# Mutations in a minibinder against a YceI family protein

The target is a YceI family protein from a Saprospiraceae bacterium.

Target sequence: MRHSNLFSNFLLVLLFGGMFTLAQGQTKFSAKNTVQLSVSGTSTMHDWVMKTSSGDCSATLQVDGDGNLKDITAMSFSVASKALKSGKDGMDKNAYKALKSDKSPNISATLKSADVIMKDGKNYTIKAIINLTIAGKTVETALDAQAKKINDTSFSIKGEKKISMKDYDMQPPSFMLGAVKTGNDVVLNFDLVLNQ

Starting binder sequence: MTLEELFKAMVEILKDDKDKIDLLHDRLMEVTKNVDEMSDEEIDAATAYVMAALNEDNEKLKSLMRQFFKLHRKKMREIKSQ

The predicted pose of the binder on its target:
Amino acid sequence: MRHSNLFSNFLLVLLFGGMFTLAQGQTKFSAKNTVQLSVSGTSTMHDWVMKTSSGDCSATLQVDGDGNLKDITAMSFSVASKALKSGKDGMDKNAYKALKSDKSPNISATLKSADVIMKDGKNYTIKAIINLTIAGKTVETALDAQAKKINDTSFSIKGEKKISMKDYDMQPPSFMLGAVKTGNDVVLNFDLVLNQ
Amino acid sequence: MTLEELFKAMVEILKDDKDKIDLLHDRLMEVTKNVDEMSDEEIDAATAYVMAALNEDNEKLKSLMRQFFKLHRKKMREIKSQ
Repeated sequence: MRHSNLFSNFLLVLLFGGMFTLAQGQTKFSAKNTVQLSVSGTSTMHDWVMKTSSGDCSATLQVDGDGNLKDITAMSFSVASKALKSGKDGMDKNAYKALKSDKSPNISATLKSADVIMKDGKNYTIKAIINLTIAGKTVETALDAQAKKINDTSFSIKGEKKISMKDYDMQPPSFMLGAVKTGNDVVLNFDLVLNQ
Repeated sequence: MTLEELFKAMVEILKDDKDKIDLLHDRLMEVTKNVDEMSDEEIDAATAYVMAALNEDNEKLKSLMRQFFKLHRKKMREIKSQ
């Protein structure tokens, strides 16, 4: 009789524990107005960089009971193109024309798919396909990122992507009848912390 | 030499001084807006103006800059005649 009561209580704990595990399947994480984005490239004059720290990212992460990142099932990113600054107002205004900022004010991305590869207990490689929108044009592209678990509620995400301005129907800025040209290839660097 | 080749040659003389290279670009943009209306004497004065702004006295830079303004003037006049 004492043995049957222990089994009944044990069964109740298992059912409750199973429900708790299902409730932890997918969790929303965000970086609200804190995404670091830089854009770097070349020109006839010299190399250049534009930066912002005001991007937004929202993601749905699948985290297991041990706190390991298993999957990314949704992600959106957005930043105002006019938030990018070079430190030189003339360069910024030329960049905003090239980005078509008046009609297409945001650089944005959404997730199509992701593969999460655990390197060790805290380090991950993310191989993603995203829909990246720049200057009002959306291009499906591959994106690799490195993720690091900071704690139970936070992940660091970093990476870079080389893009072609012409792939987004942008014309690289040119001045003085072609004396000064901006390189078509640019490198996007992103650095963010996703918090639950 | 093309306009691009002339500009690159001027940048090479300024080496890695990004502030002077940016100033060169800004002053050339200023002068070239109406360079098609300039006489040779006005081009010489504009060249001296830019050289003074850069705090430079390099004779090759001065010569390249004069060539750049004259070529830019020629090309703008050709465009306006079409």

All structures and binding effects described here are computed predictions, not experimental findings.

## 1. Glu4 to Gln, Val11 to Ile, Met29 to Tyr, Phe68 to Glu

In the starting binder, the initial incumbent, Glu4 forms a salt bridge with target Lys181, and Val11 grazes target Met45. Binder Met29 rests on the target's Phe175 and Met176, and Phe68 on its Met176 and Ala179.

With these mutations in place, the binder is predicted to underperform the incumbent by far. No reliable bound arrangement emerges. Placing a charge at position 68 against nonpolar residues is one plausible cause, although no mutation is isolated.

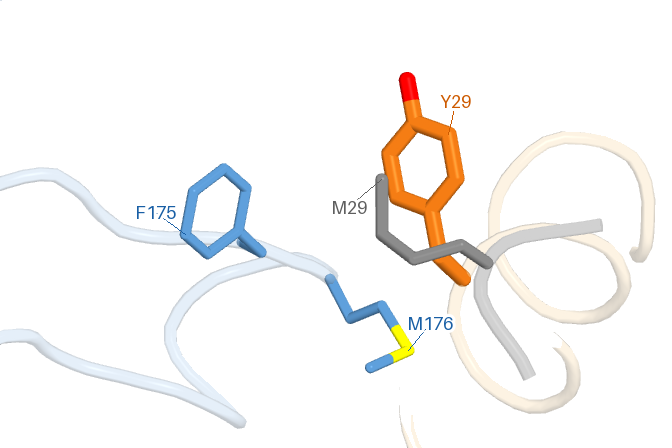
Met29 to Tyr near target Phe175 and Met176, overlaid on the incumbent's pose, with the old side chain gray, the new one orange and target residues blue. Throughout, dashed lines are the polar contacts of just the one model drawn; some don't hold up in repeat predictions, and the text doesn't count them.

## 2. Ile21 to Lys

Binder Ile21, in helix 2, lies against target Met45 and His46. Swapping in lysine is expected to weaken binding.

Lys21 keeps only Met45, and binder Lys18 also loses His46. A flexible, charged side chain probably fits here less well than a compact hydrophobic one.

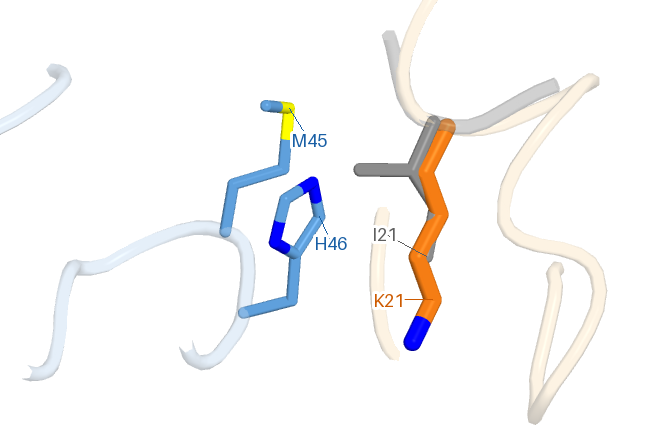
Ile21 to Lys, with target Met45 and His46.

## 3. His25 to Phe

Binder His25, also in helix 2, contacts target Met45, Met176 and Val180. The predicted verdict on phenylalanine is beneficial, and this variant becomes the incumbent.

Phe25 retains those partners and adds target Phe175. A larger ring without polar nitrogens likely suits this hydrophobic cluster better.

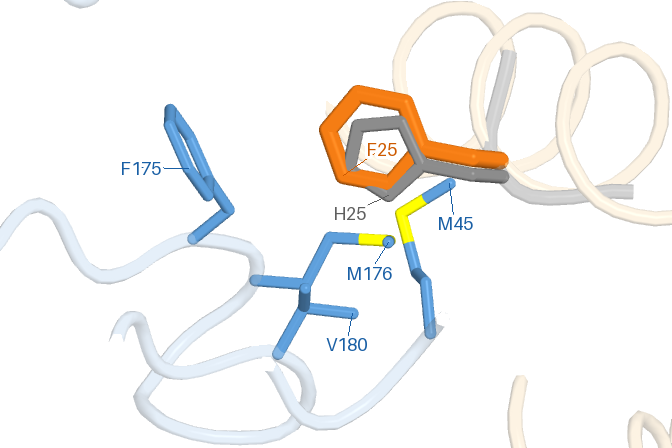
His25 to Phe, with target Met45, Phe175, Met176 and Val180.

## 4. Phe7 to Met, Lys18 to Tyr, Thr32 to Glu, Lys75 to Glu

The incumbent's Phe7, in helix 1, meets target Thr44, Met45 and Val180, and its Lys18 meets target His46. Binder Thr32 and Lys75 only brush target Met176 and Leu177, respectively.

Together the mutations are likely to benefit binding, and all are carried forward.

Met7 additionally reaches target Met176 and Ala179, perhaps because a flexible chain follows the surface more closely than a ring. Tyr18 keeps His46, Glu32 settles against Met176, and Glu75 remains peripheral. Binder Val11 and Ile21 gain contact with target Met45 and His46, respectively. The improvement cannot be assigned to any one mutation.

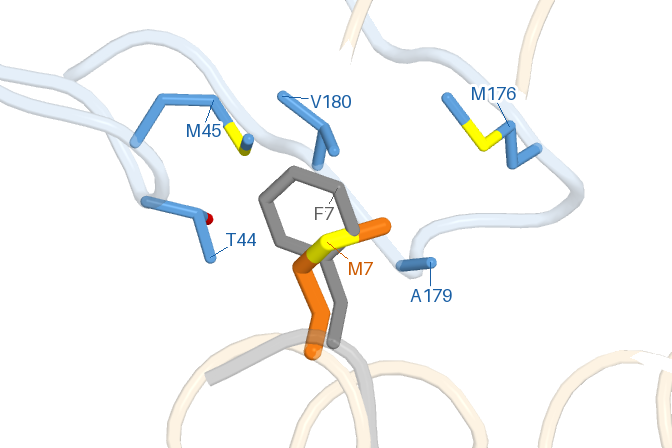
Phe7 to Met, with target Thr44, Met45, Met176, Ala179 and Val180.

## 5. Phe25 to Ile

Binder Phe25 spans target Met45, Phe175, Met176 and Val180. The computed outcome of substituting isoleucine is a loss in binding.

Ile25 no longer reaches Phe175 or Val180, and binder Met7 loses target Met45. Hydrophobicity alone seems insufficient without the ring's size and shape.

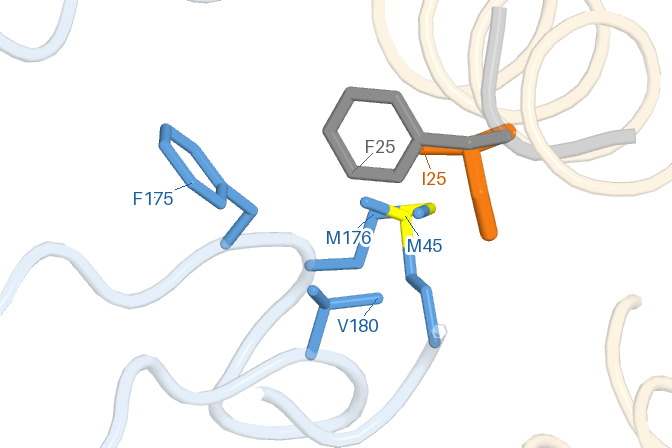
Phe25 to Ile, with target Met45, Phe175, Met176 and Val180.

## 6. Leu3 to His, Glu4 to Asp, Met7 to Gly, Asp22 to Glu

Binder Leu3 lies on target Leu177 and Ala179, Glu4 pairs with target Lys181, and Met7 bridges the target loops bearing Met45 and Met176. Binder Asp22 engages target His46 and Lys88.

Against the incumbent, this variant's predicted binding is far worse, and its placement on the target is uncertain. Glycine removes a central side chain and may destabilize helix 1, but the other mutations could also contribute.

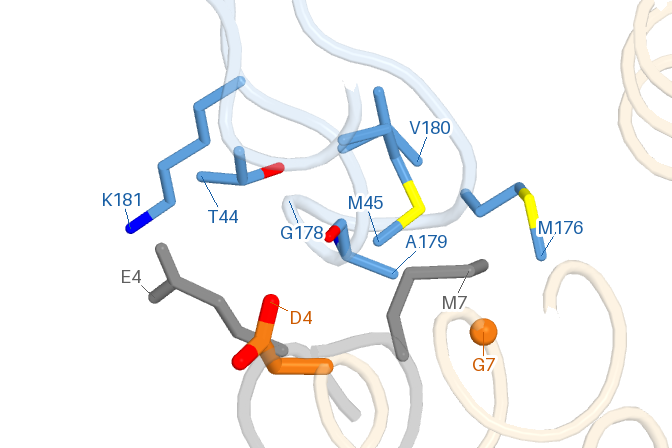
Glu4 to Asp and Met7 to Gly, with target Thr44, Met45, Met176 and Gly178 through Lys181.

## 7. Asp22 to Gly

Binder Asp22 forms a hydrogen bond with target His46 and a salt bridge with target Lys88. With glycine in its place, the binder is predicted to fall far behind the incumbent.

Gly22 makes no persistent contact. Binder Ile21 loses target His46, although Leu24 gains target Met45. The carboxylate probably anchors this edge of the interface, and glycine may also loosen helix 2.

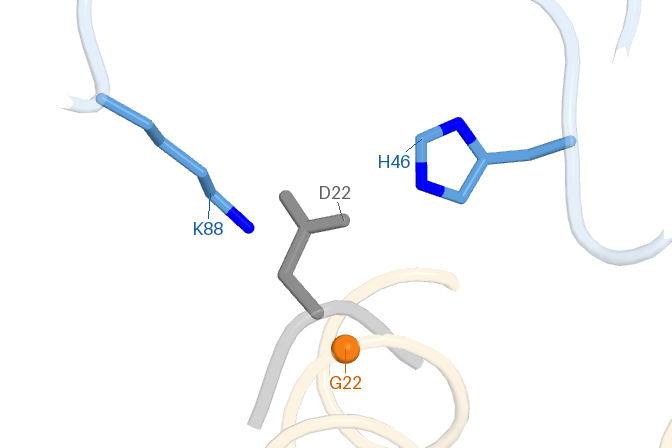
Asp22 to Gly, with target His46 and Lys88.

## 8. Met76 to Val

Binder Met76, in helix 4, rests against target Leu177. Swapping in valine is expected to leave binding about equally good, so the incumbent stands.

The shorter Val76 only skims Leu177, suggesting that close packing from this position adds little.

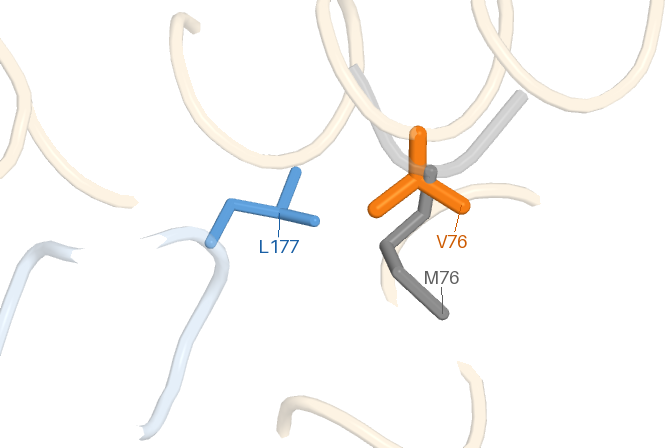
Met76 to Val, with target Leu177.

## 9. Glu4 to Ile

Binder Glu4 touches target Ala179 and forms the salt bridge with Lys181. The predicted verdict on isoleucine is inconsequential, and Glu4 stays.

Ile4 contacts both residues without the charge pairing. Either the bridge contributes little or nonpolar contact compensates for its loss.

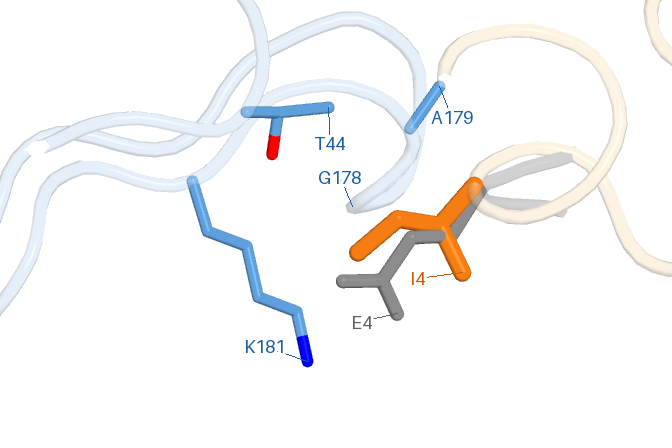
Glu4 to Ile, with target Thr44, Gly178, Ala179 and Lys181.

## 10. Ile21 to Leu, Leu24 to Asp, Glu32 to Lys, Glu75 to Arg

Binder Ile21 contacts target Met45 and His46, while Leu24 grazes Met45. Binder Glu32 lies against target Met176, and Glu75 brushes target Leu177.

This combination is likely to be highly detrimental to binding, and it yields no dependable pose. Asp24 may put a charge in nonpolar surroundings, but its effect cannot be separated from the rest.

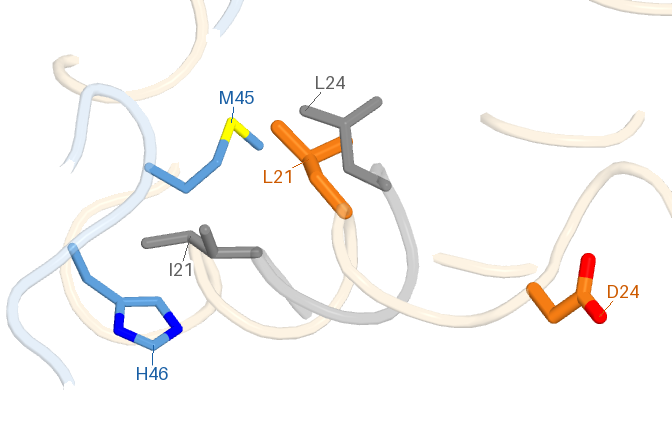
Ile21 to Leu and Leu24 to Asp near target Met45 and His46, overlaid on the incumbent's pose.

## 11. Glu75 to Trp

Binder Glu75, in helix 4, makes only glancing contact with target Leu177. The computed outcome of introducing tryptophan is a loss in binding.

Despite its bulk, Trp75 remains just as marginal. The contacts do not explain the decline.

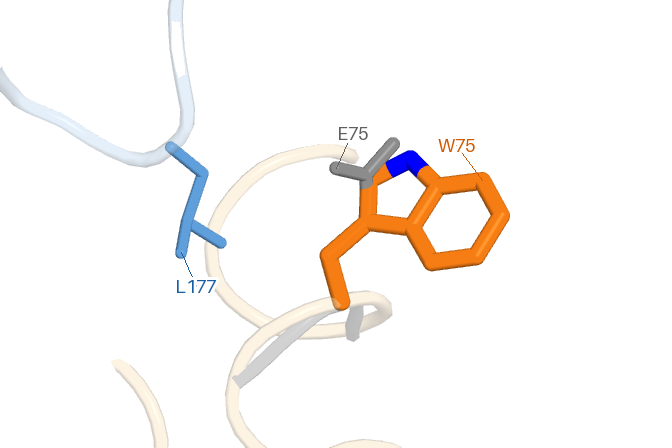
Glu75 to Trp, with target Leu177.

## 12. Phe68 to Tyr

Binder Phe68, in helix 4, sits against target Met176 and Ala179. The tyrosine variant's predicted binding is worse than the incumbent's.

Tyr68 keeps Ala179 but loses Met176. The added hydroxyl may be hard to accommodate in this nonpolar setting, displacing the ring.

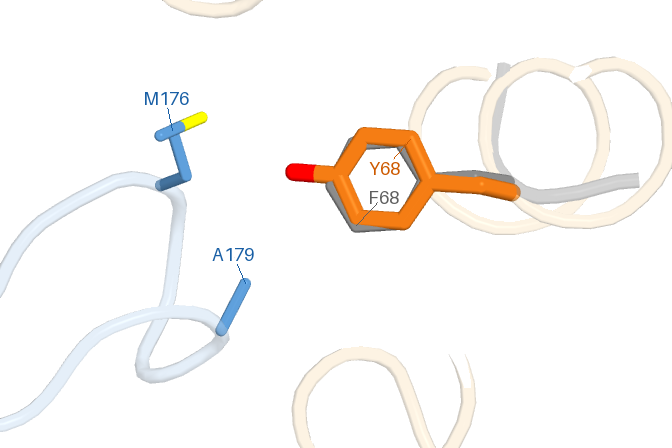
Phe68 to Tyr, with target Met176 and Ala179.

## 13. Phe25 to His

Binder Phe25 occupies the cluster of target Met45, Phe175, Met176 and Val180. With the original histidine restored, the binder is predicted to underperform the incumbent by a wide margin.

His25 loses Phe175 while keeping the other partners. Together with variants 3 and 5, this points to a need for a large, nonpolar ring.

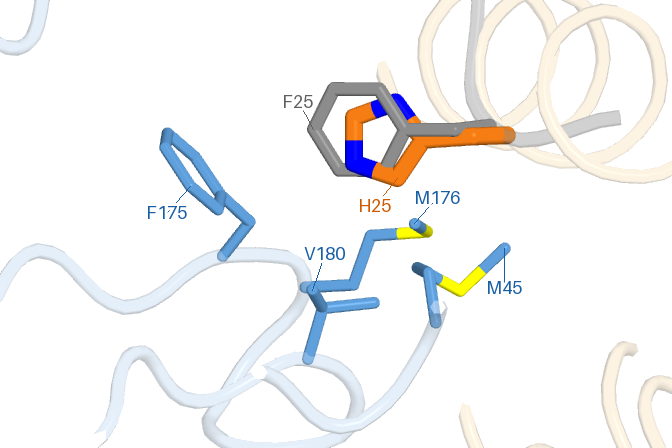
Phe25 to His, with target Met45, Phe175, Met176 and Val180.

## 14. Ile79 to Leu

Binder Ile79, near the end of helix 4, contacts target Leu177. Swapping in leucine is expected to give roughly equal binding, and the incumbent is retained.

Leu79 meets Leu177 only lightly. As at position 76, a looser fit seems tolerable.

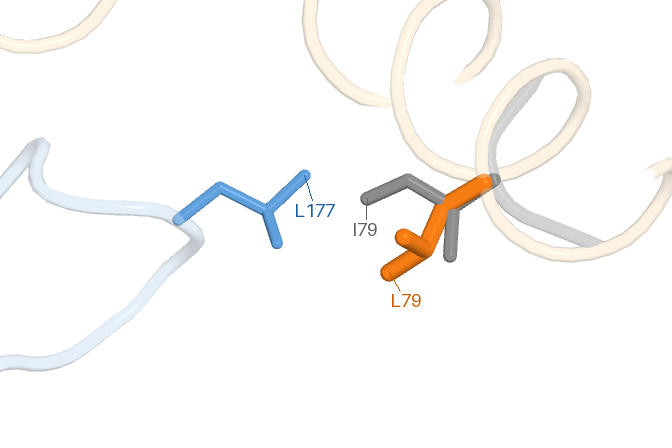
Ile79 to Leu, with target Leu177.

## 15. Glu32 to Thr

Binder Glu32, in helix 2, lies against target Met176. The predicted verdict on reverting to threonine is inconsequential, so Glu32 remains.

Thr32 has only faint contact with Met176. Glu32 therefore appears unnecessary for the gain in variant 4.

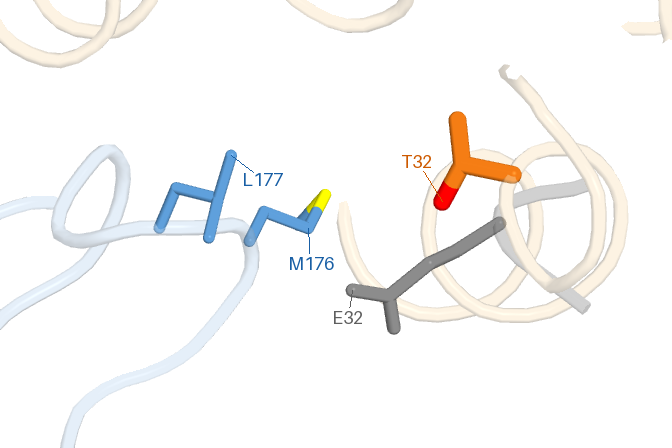
Glu32 to Thr, with target Met176 and Leu177.

## 16. Tyr18 to His

Binder Tyr18, in helix 2, rests on target His46. Relative to the incumbent, histidine is likely neutral for binding, and it is not adopted.

His18 preserves the contact, suggesting that either ring can serve here.

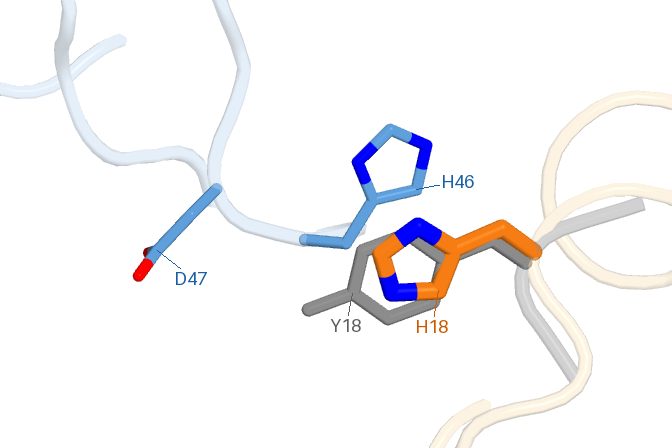
Tyr18 to His, with target His46 and Asp47.

## Final design and interface preferences

The best design is variant 4, which differs from the start by Met7, Tyr18, Phe25, Glu32 and Glu75. Its interface is modelled with confidence, and its predicted binding is far better than the starting binder's.

Final binder sequence: MTLEELMKAMVEILKDDYDKIDLLFDRLMEVEKNVDEMSDEEIDAATAYVMAALNEDNEKLKSLMRQFFKLHRKEMREIKSQ

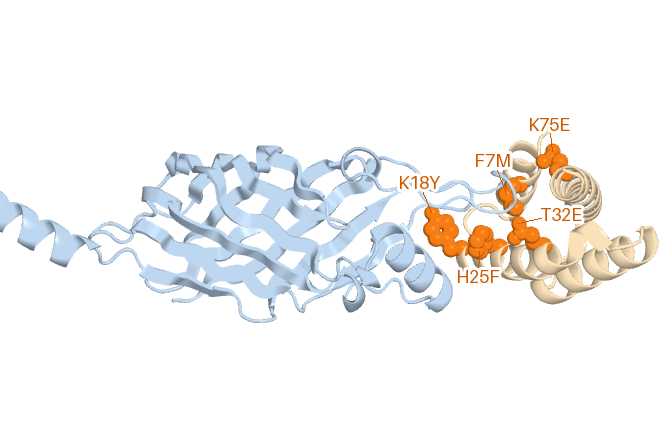
The final complex, with the target pale blue, the binder pale orange and the side chains that differ from the start as orange spheres.

The predictions favor close nonpolar packing over the target loops carrying Met45 and Phe175 through Val180. At binder position 25, phenylalanine outperforms both histidine and isoleucine. They also favor phenylalanine over tyrosine at 68, isoleucine over lysine at 21, and aspartate at 22 to engage target His46 and Lys88. Binder Met7 contacts both loops, as Leu3 and Met29 contact the one bearing Met176, but none of these was mutated alone.

Binder positions 4, 18, 32, 76 and 79 each tolerate the single substitution tried, and the salt bridge to target Lys181 appears replaceable. The predictions argue against polar groups in the hydrophobic center, a smaller side chain at 25, removal of the Asp22 side chain, and tryptophan at the peripheral position 75.